Client: The target is the CP-type G domain of RsgA, a small ribosomal subunit biogenesis GTPase from Prochlorococcus marinus. Where does my 78-residue minibinder sit on it?

Target: KNLITRPPVANVTDVIIVVSLLDPSFDLNQVSRFLMKAEETGLKVTIVLTKRDLIDEKILEKYDKKLQTWGYQPIPISIVNGEGIQKLSARLKSMKLGVLCGPSGVGKSSLINYLLPKISIPIGKLSKKLKRGRHTTRHVELFSIYSDSFIADTPGFNKP

Starting binder: DLEEEKQILFDIITIYEFDNHMLAIELIQTAVQLAAVGDSKELEARIEELRAEMDAVRAKYFKVEARYEEVKRKIAAQ

The predicted pose of the binder on its target:
């Protein structure tokens, strides 16, 4: 029902598995290993398929069906043409705190940069919370997506 | 065989990426606890331990990733 008060956010609630459909190539075996480990956390798992614009519909449907057989509802997106972004944003809005996971090069940083300008937030109060969080955790950045929703990333994992 | 080495390196990269994400989840949870309490030397020390572990994983990742890219270039040159 209500969590005991902890400003400004609840504990981690979701793991967001970000994988690309191309460059790097989609690897179902690698994805399955990530999913099995993500499920061991007990957190809710969301799959985001990036670079949707680089593959045709038949190939996407094949991967989508395989993941649905495993019990997932993946969200294909493209930051190039905006496909799937509204659906992803709605899913992120329902999270309290999601952690982005995924192999290098799948577009995690580009996705975060794309989403930040589209988020409506009260900058003053949240800015103080973000600065406090950054001072205590150099390897993790918190981003506000909505007034009650945050995502986290590890900016030092891949050097820009 | 270069193709076998490429696959082994790819699998190792996957393991380090997973380890980093598991450490990141614990780091985030610890940071949230610290923010709620306000000040705790125990939580700050745990955060430093997690950061050091993540730095170590990152260093291993970069070494393996560099070799992986080198192997890919050698295969492309064949």
């Amino acid at each position: 029902k209500n969590l005991i008060t902890r400003p400004p956010v609840a504990n981690v609630t979701d793991v967001i598995i970000v994988v690309s459909l191309l460059d790097p190539s989609f690897d179902l075996n690698q994805v399955s290993r990530f999913l099995m480990k993500a499920e061991e956390t007990g957190l809710k798992v969301t799959i985001v398929l990036t670079k949707r614009d680089l593959i045709d519909e038949k190939i996407l449907e094949k991967y989508d069906k395989k993941l649905q057989t495993w019990g997932y509802q993946p969200i294909p997106i493209s930051i190039v043409n905006g496909e799937g972004i509204q659906k992803l944003s709605a899913r992120l809005k329902s999270m309290k705190l999601g952690v982005l996971c995924g192999p290098s090069g799948v577009g995690k940083s580009s996705l975060i940069n794309y989403l930040l300008p589209k988020i409506s937030i009260p900058i003053g109060k949240l800015s103080k919370k973000l600065k406090r969080g950054r001072h205590t955790t150099r390897h993790v950045e918190l981003f506000s997506i909505y007034s009650d929703s945050f995502i986290a990333d590890t900016p030092g994992f891949n050097k820009p | 065989d270069l193709e076998e080495e490429k696959q082994i390196l790819f699998d190792i990269i996957t393991i380090y990426e997973f380890d980093n994400h598991m450490l990141a989840i614990e780091l985030i949870q610890t940071a949230v606890q610290l923010a709620a309490v306000g000040d705790s030397k125990e939580l700050e020390a745990r955060i430093e331990e997690l950061r050091a572990e993540m730095d170590a994983v990152r260093a291993k990742y970069f070494k393996v990733e560099a070799r992986y890219e080198e192997v890919k270039r050698k295969i492309a040159a064949q």

Consultant: Its first helix runs from target Q30 and F34 across a hydrophobic strand surface including V99, C101 and A152. Its second helix meets target loop residue F157. All structures and binding effects here are computed, with nothing measured in an assay.

Client: With the start as the parent sequence, meaning the best so far, what do E17I, R58W and Y61M do?

Consultant: This design is expected to be a weaker binder. It has no reliable placement on the target. Isoleucine cannot make binder E17's hydrogen bonds to target S104, but the other changes replace residues touching target F157, so any could contribute.

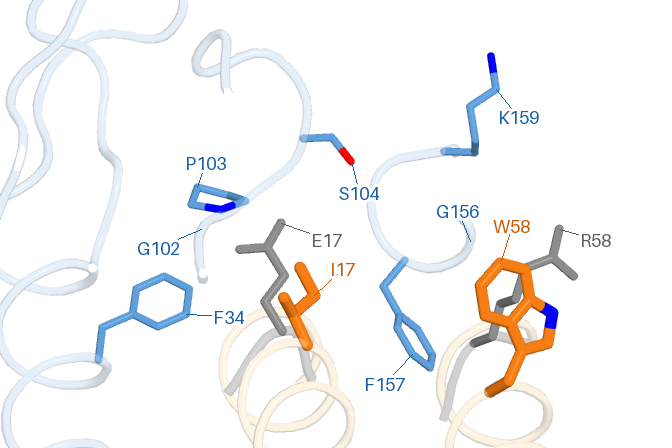
E17I and R58W near target S104 and F157, with old side chains gray, new ones orange and target residues blue. These views use one predicted model apiece and draw its polar contacts as dashes; the discussion ignores those that don't recur across predictions.

Client: What about H21F, A35L and R58Y?

Consultant: A stronger binder is expected, and it becomes the parent sequence. Binder H21 touched target C101 and hydrogen-bonded to the G102 backbone; phenylalanine nestles among target V15, F34, K37, A38 and C101, a largely nonpolar pocket that plausibly suits it. Binder L35 reaches target L126 and L130, while Y58 stays against target F157. No change can take sole credit.

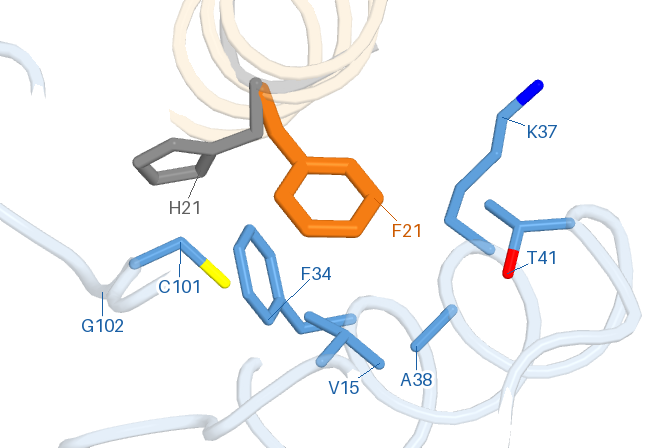
H21F among target V15, F34, K37, A38 and C101.

Client: And A31E, V32L and L35A?

Consultant: The expectation is probably a weaker binder. Binder E31 brings a charge beside nonpolar target L126 and V140, position 32 leaves target L97, and A35 gives up target L126 and L130. Poorer hydrophobic packing may outweigh the new hydrogen bonds.

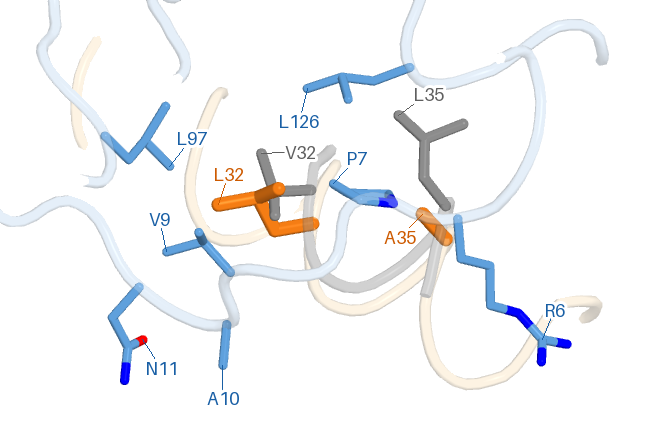
V32L and L35A near target P7, L97 and L126.

Client: How do Y16M, I28R and D55Y fare?

Consultant: They are expected to make a far weaker binder, with no dependable pose. Binder I28 lay against target V99, V140 and A152, where burying arginine's charge would likely be costly. D55Y also removes a salt bridge to target R138.

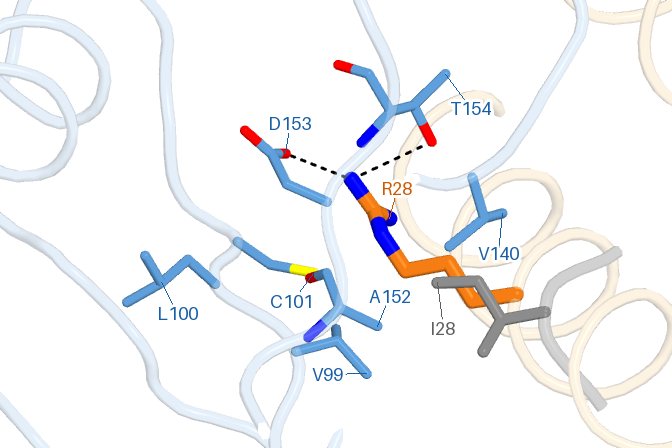
I28R near target V99, V140 and A152.

Client: What about I28V alone?

Consultant: Predicted binding is about the same, so the parent sequence stays. Valine retains target V99, V140 and A152 and trades D153 for V12, suggesting that this patch accepts a smaller branched hydrophobic residue.

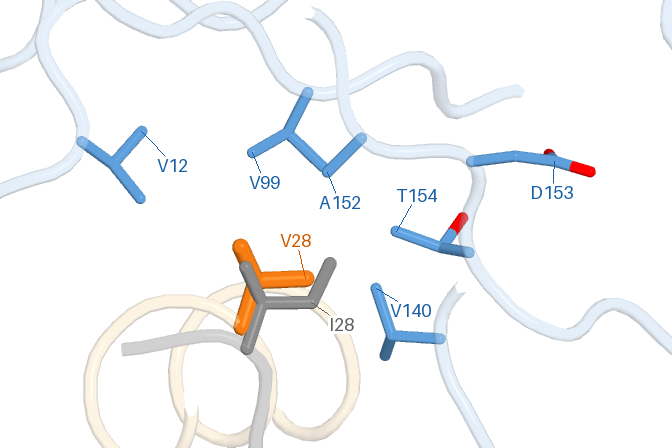
I28V beside target V12, V99, V140 and A152.

Client: And F10K, E17F and F18W?

Consultant: That combination is expected to be a weaker binder. In a shifted pose, binder W18 reaches target I17, A38 and C101, but K10 only grazes target D27 and Q30, and F17 loses the hydrogen bonds to target S104. Binder F21 loses target F34 and A38, so the rings may compete for space.

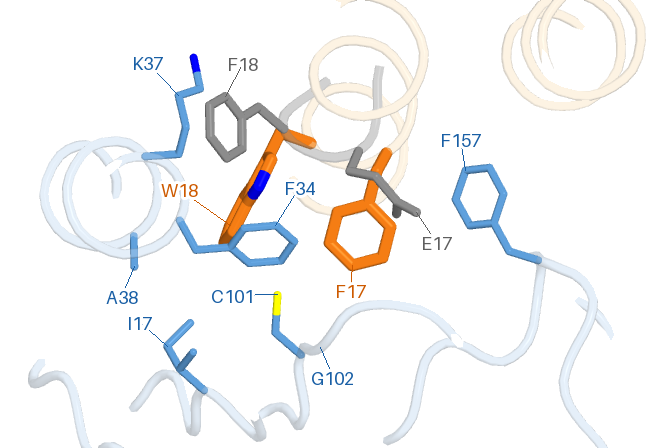
E17F and F18W near target I17, F34, A38 and C101.

Client: What does F21I do?

Consultant: It is expected to give a weaker binder, though with some doubt. The pose moves, and isoleucine keeps target F34 and C101 and adds G102, but loses V15, K37 and A38. It may be too short to span the pocket.

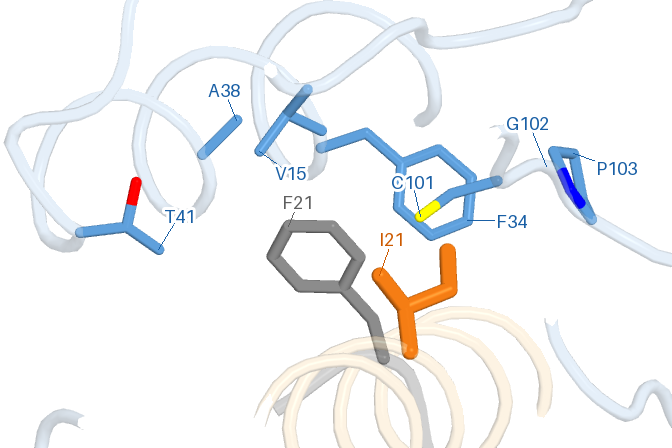
F21I near target F34, C101 and G102.

Client: How about F21M, R51K and Y58R?

Consultant: This design is expected to be a stronger binder and becomes the parent sequence. Flexible, nonpolar methionine keeps target F34, K37, A38 and C101. Binder K51 loses arginine's hydrogen bonds to the target L130 and R138 backbones, while restored R58 still touches target F157. These contacts do not explain the gain.

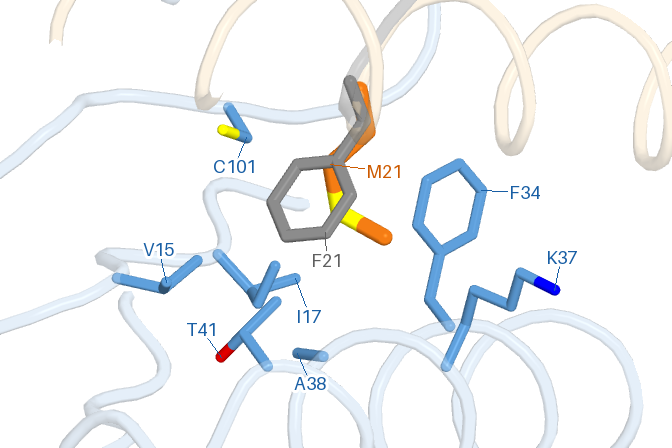
F21M among target F34, K37, A38 and C101.

Client: And A24T, Q29I and V57Y?

Consultant: A far weaker binder is expected. Binder T24 presses closer to target T154, I29 keeps target V12 but loses V9 and A10, and Y57 scarcely reaches target F157. Added bulk at binder position 24 or 57 may cause the accompanying shift in pose.

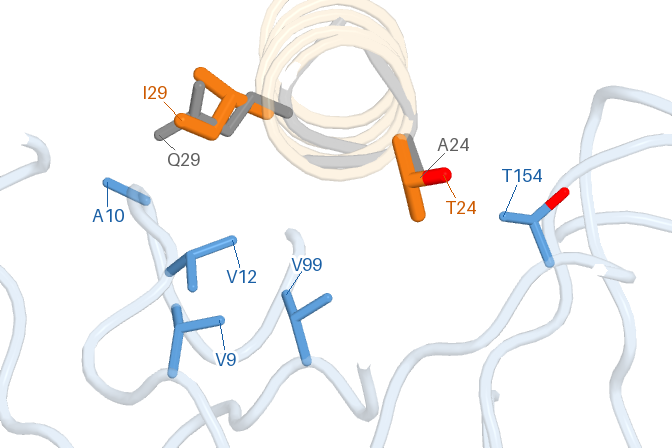
Q29I and A24T near target V9, A10, V12 and T154.

Client: What happens with Y61F?

Consultant: It is expected to be a slightly stronger binder, and is carried forward. Losing the hydroxyl removes a hydrogen bond to target S104, but the ring still rests on target F157. Perhaps that bond did not repay the cost of shedding water. Binder N20 and K51 also gain hydrogen bonds, to target P155 and H139 respectively.

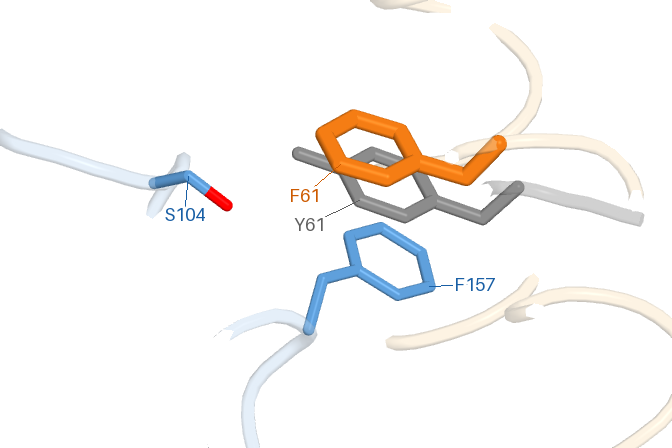
Y61F beside target S104 and F157.

Client: What about E17F, F18L and Q29N?

Consultant: Neither a stronger nor a weaker binder is expected, so the parent sequence stands. As the pose shifts, binder F17 exchanges hydrogen bonds to target S104 for contact with C101 and G102. Binder L18 keeps target F34 and K37, and binder N29 hydrogen-bonds to the target V12 backbone. Gains and losses may cancel.

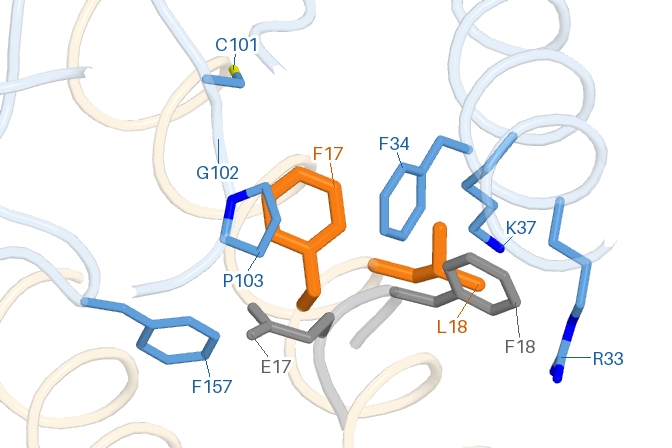
E17F and F18L near target F34, K37, C101 and G102.

Client: And M21L alone?

Consultant: Leucine is expected to make a weaker binder. The binder repositions, with L21 touching target V99 and C101 but losing F34, K37 and A38. Both side chains are hydrophobic, so reach and shape seem to matter here.

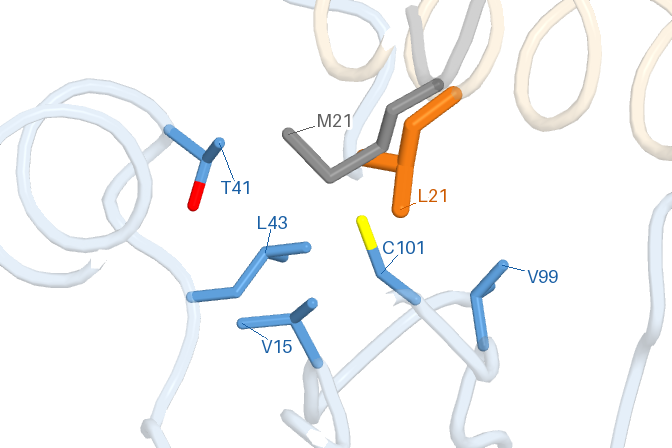
M21L near target V99 and C101, with the old binder laid onto the new pose.

Client: What does I47S do?

Consultant: Expected binding is essentially unchanged, and the change is not kept. Isoleucine touched target H139; serine meets target L130 in an altered pose. A large hydrophobic residue appears dispensable there.

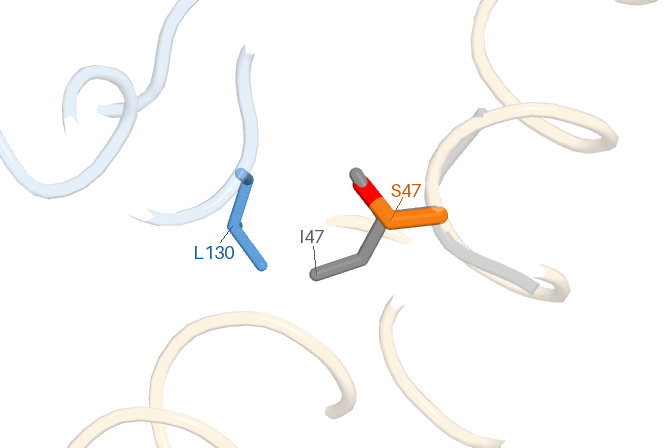
I47S beside target L130, with the old binder laid onto the new pose.

Client: How do F10K, E17Q and F61Y fare?

Consultant: Together they are expected to give a far weaker binder. Binder K10 gains a salt bridge to target D27, and Y61 a hydrogen bond to target S104. However, the pose shifts, and binder Q17 lacks glutamate's links to target S104 and F157. Glutamate's charge may suit that loop's backbone amide and hydroxyl, though its role is not isolated.

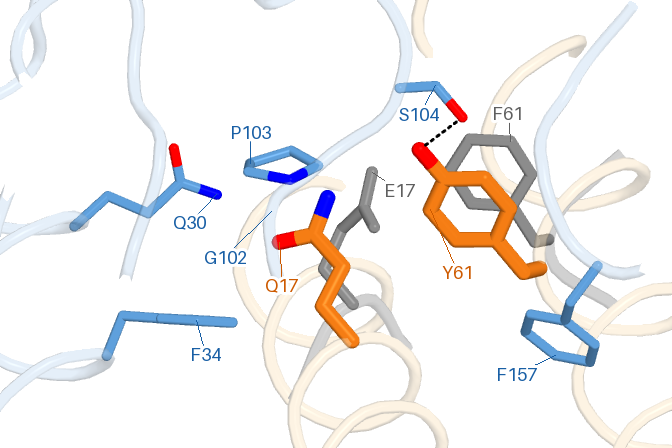
E17Q and F61Y near target P103, S104 and F157.

Client: And I28Y, Q29S and V57W?

Consultant: This design is expected to be a far weaker binder. Binder Y28 keeps isoleucine's partners and adds a hydrogen bond to the target D153 backbone, but S29 leaves target V12 and W57 only brushes target F157. The large rings may fit poorly despite the added bond.

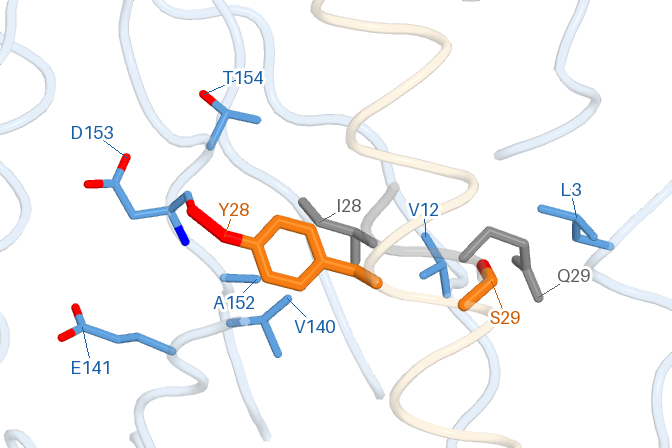
I28Y and Q29S near target L3, V12, A152 and D153.

Client: What about T14Y, Q33L and F62T?

Consultant: A much weaker binder is expected, and its placement is uncertain. Binder T14 hydrogen-bonded to target Q30, where tyrosine may be too large, and F62T removes a ring that met target F157. Binder Q33 had little contact to lose.

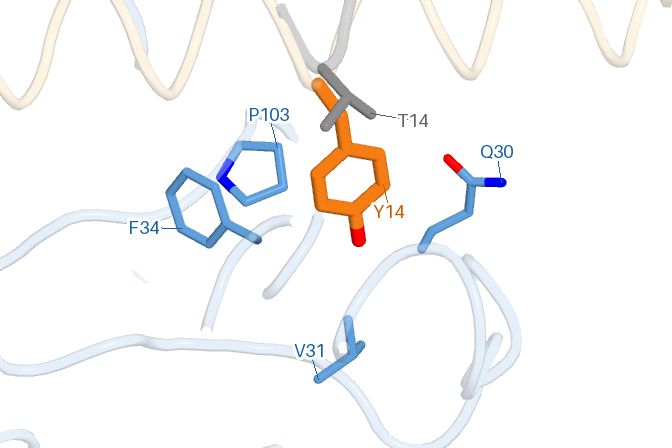
T14Y near target Q30 and F34, with the old binder laid onto the new pose.

Client: Which design is best overall?

Consultant: The one carrying H21M, A35L, R51K and Y61F. It is expected to be a far stronger binder than the start, with moderate confidence in its modelled interface.

Final binder: DLEEEKQILFDIITIYEFDNMMLAIELIQTAVQLLAVGDSKELEARIEELKAEMDAVRAKFFKVEARYEEVKRKIAAQ

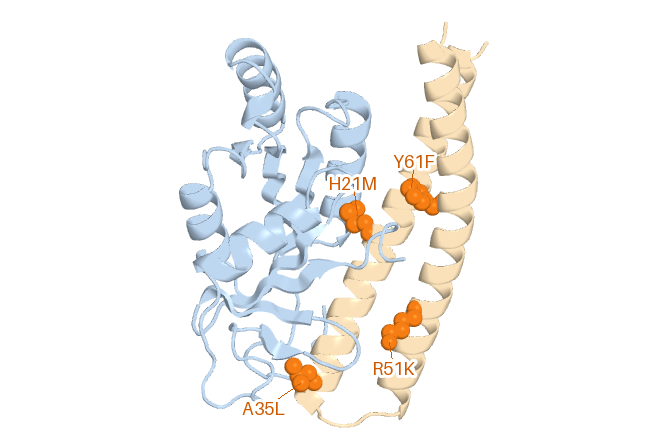
The final complex, with the target pale blue, the binder pale orange and side chains differing from the start as orange spheres.

Client: What does this target want from a binder?

Consultant: The predictions favor a hydrophobic helix face with well-fitted side chains. At binder position 21, methionine or phenylalanine spans the pocket between target F34, A38 and C101, while leucine and probably isoleucine do less well. At binder position 28, isoleucine or valine suits the patch around target V99 and A152. Binder F10 and F18 cover the target helix, and binder V57, R58, F61 and F62 surround target F157, with phenylalanine slightly preferred to tyrosine at 61.

Polar support comes from binder T14 to target Q30 and binder E17 to target S104, although one combination with binder F17 holds level. The predictions discourage arginine or tyrosine at binder position 28, large rings at 14 or 57, and lysine at 10, but each of those warnings rests on designs with several changes at once.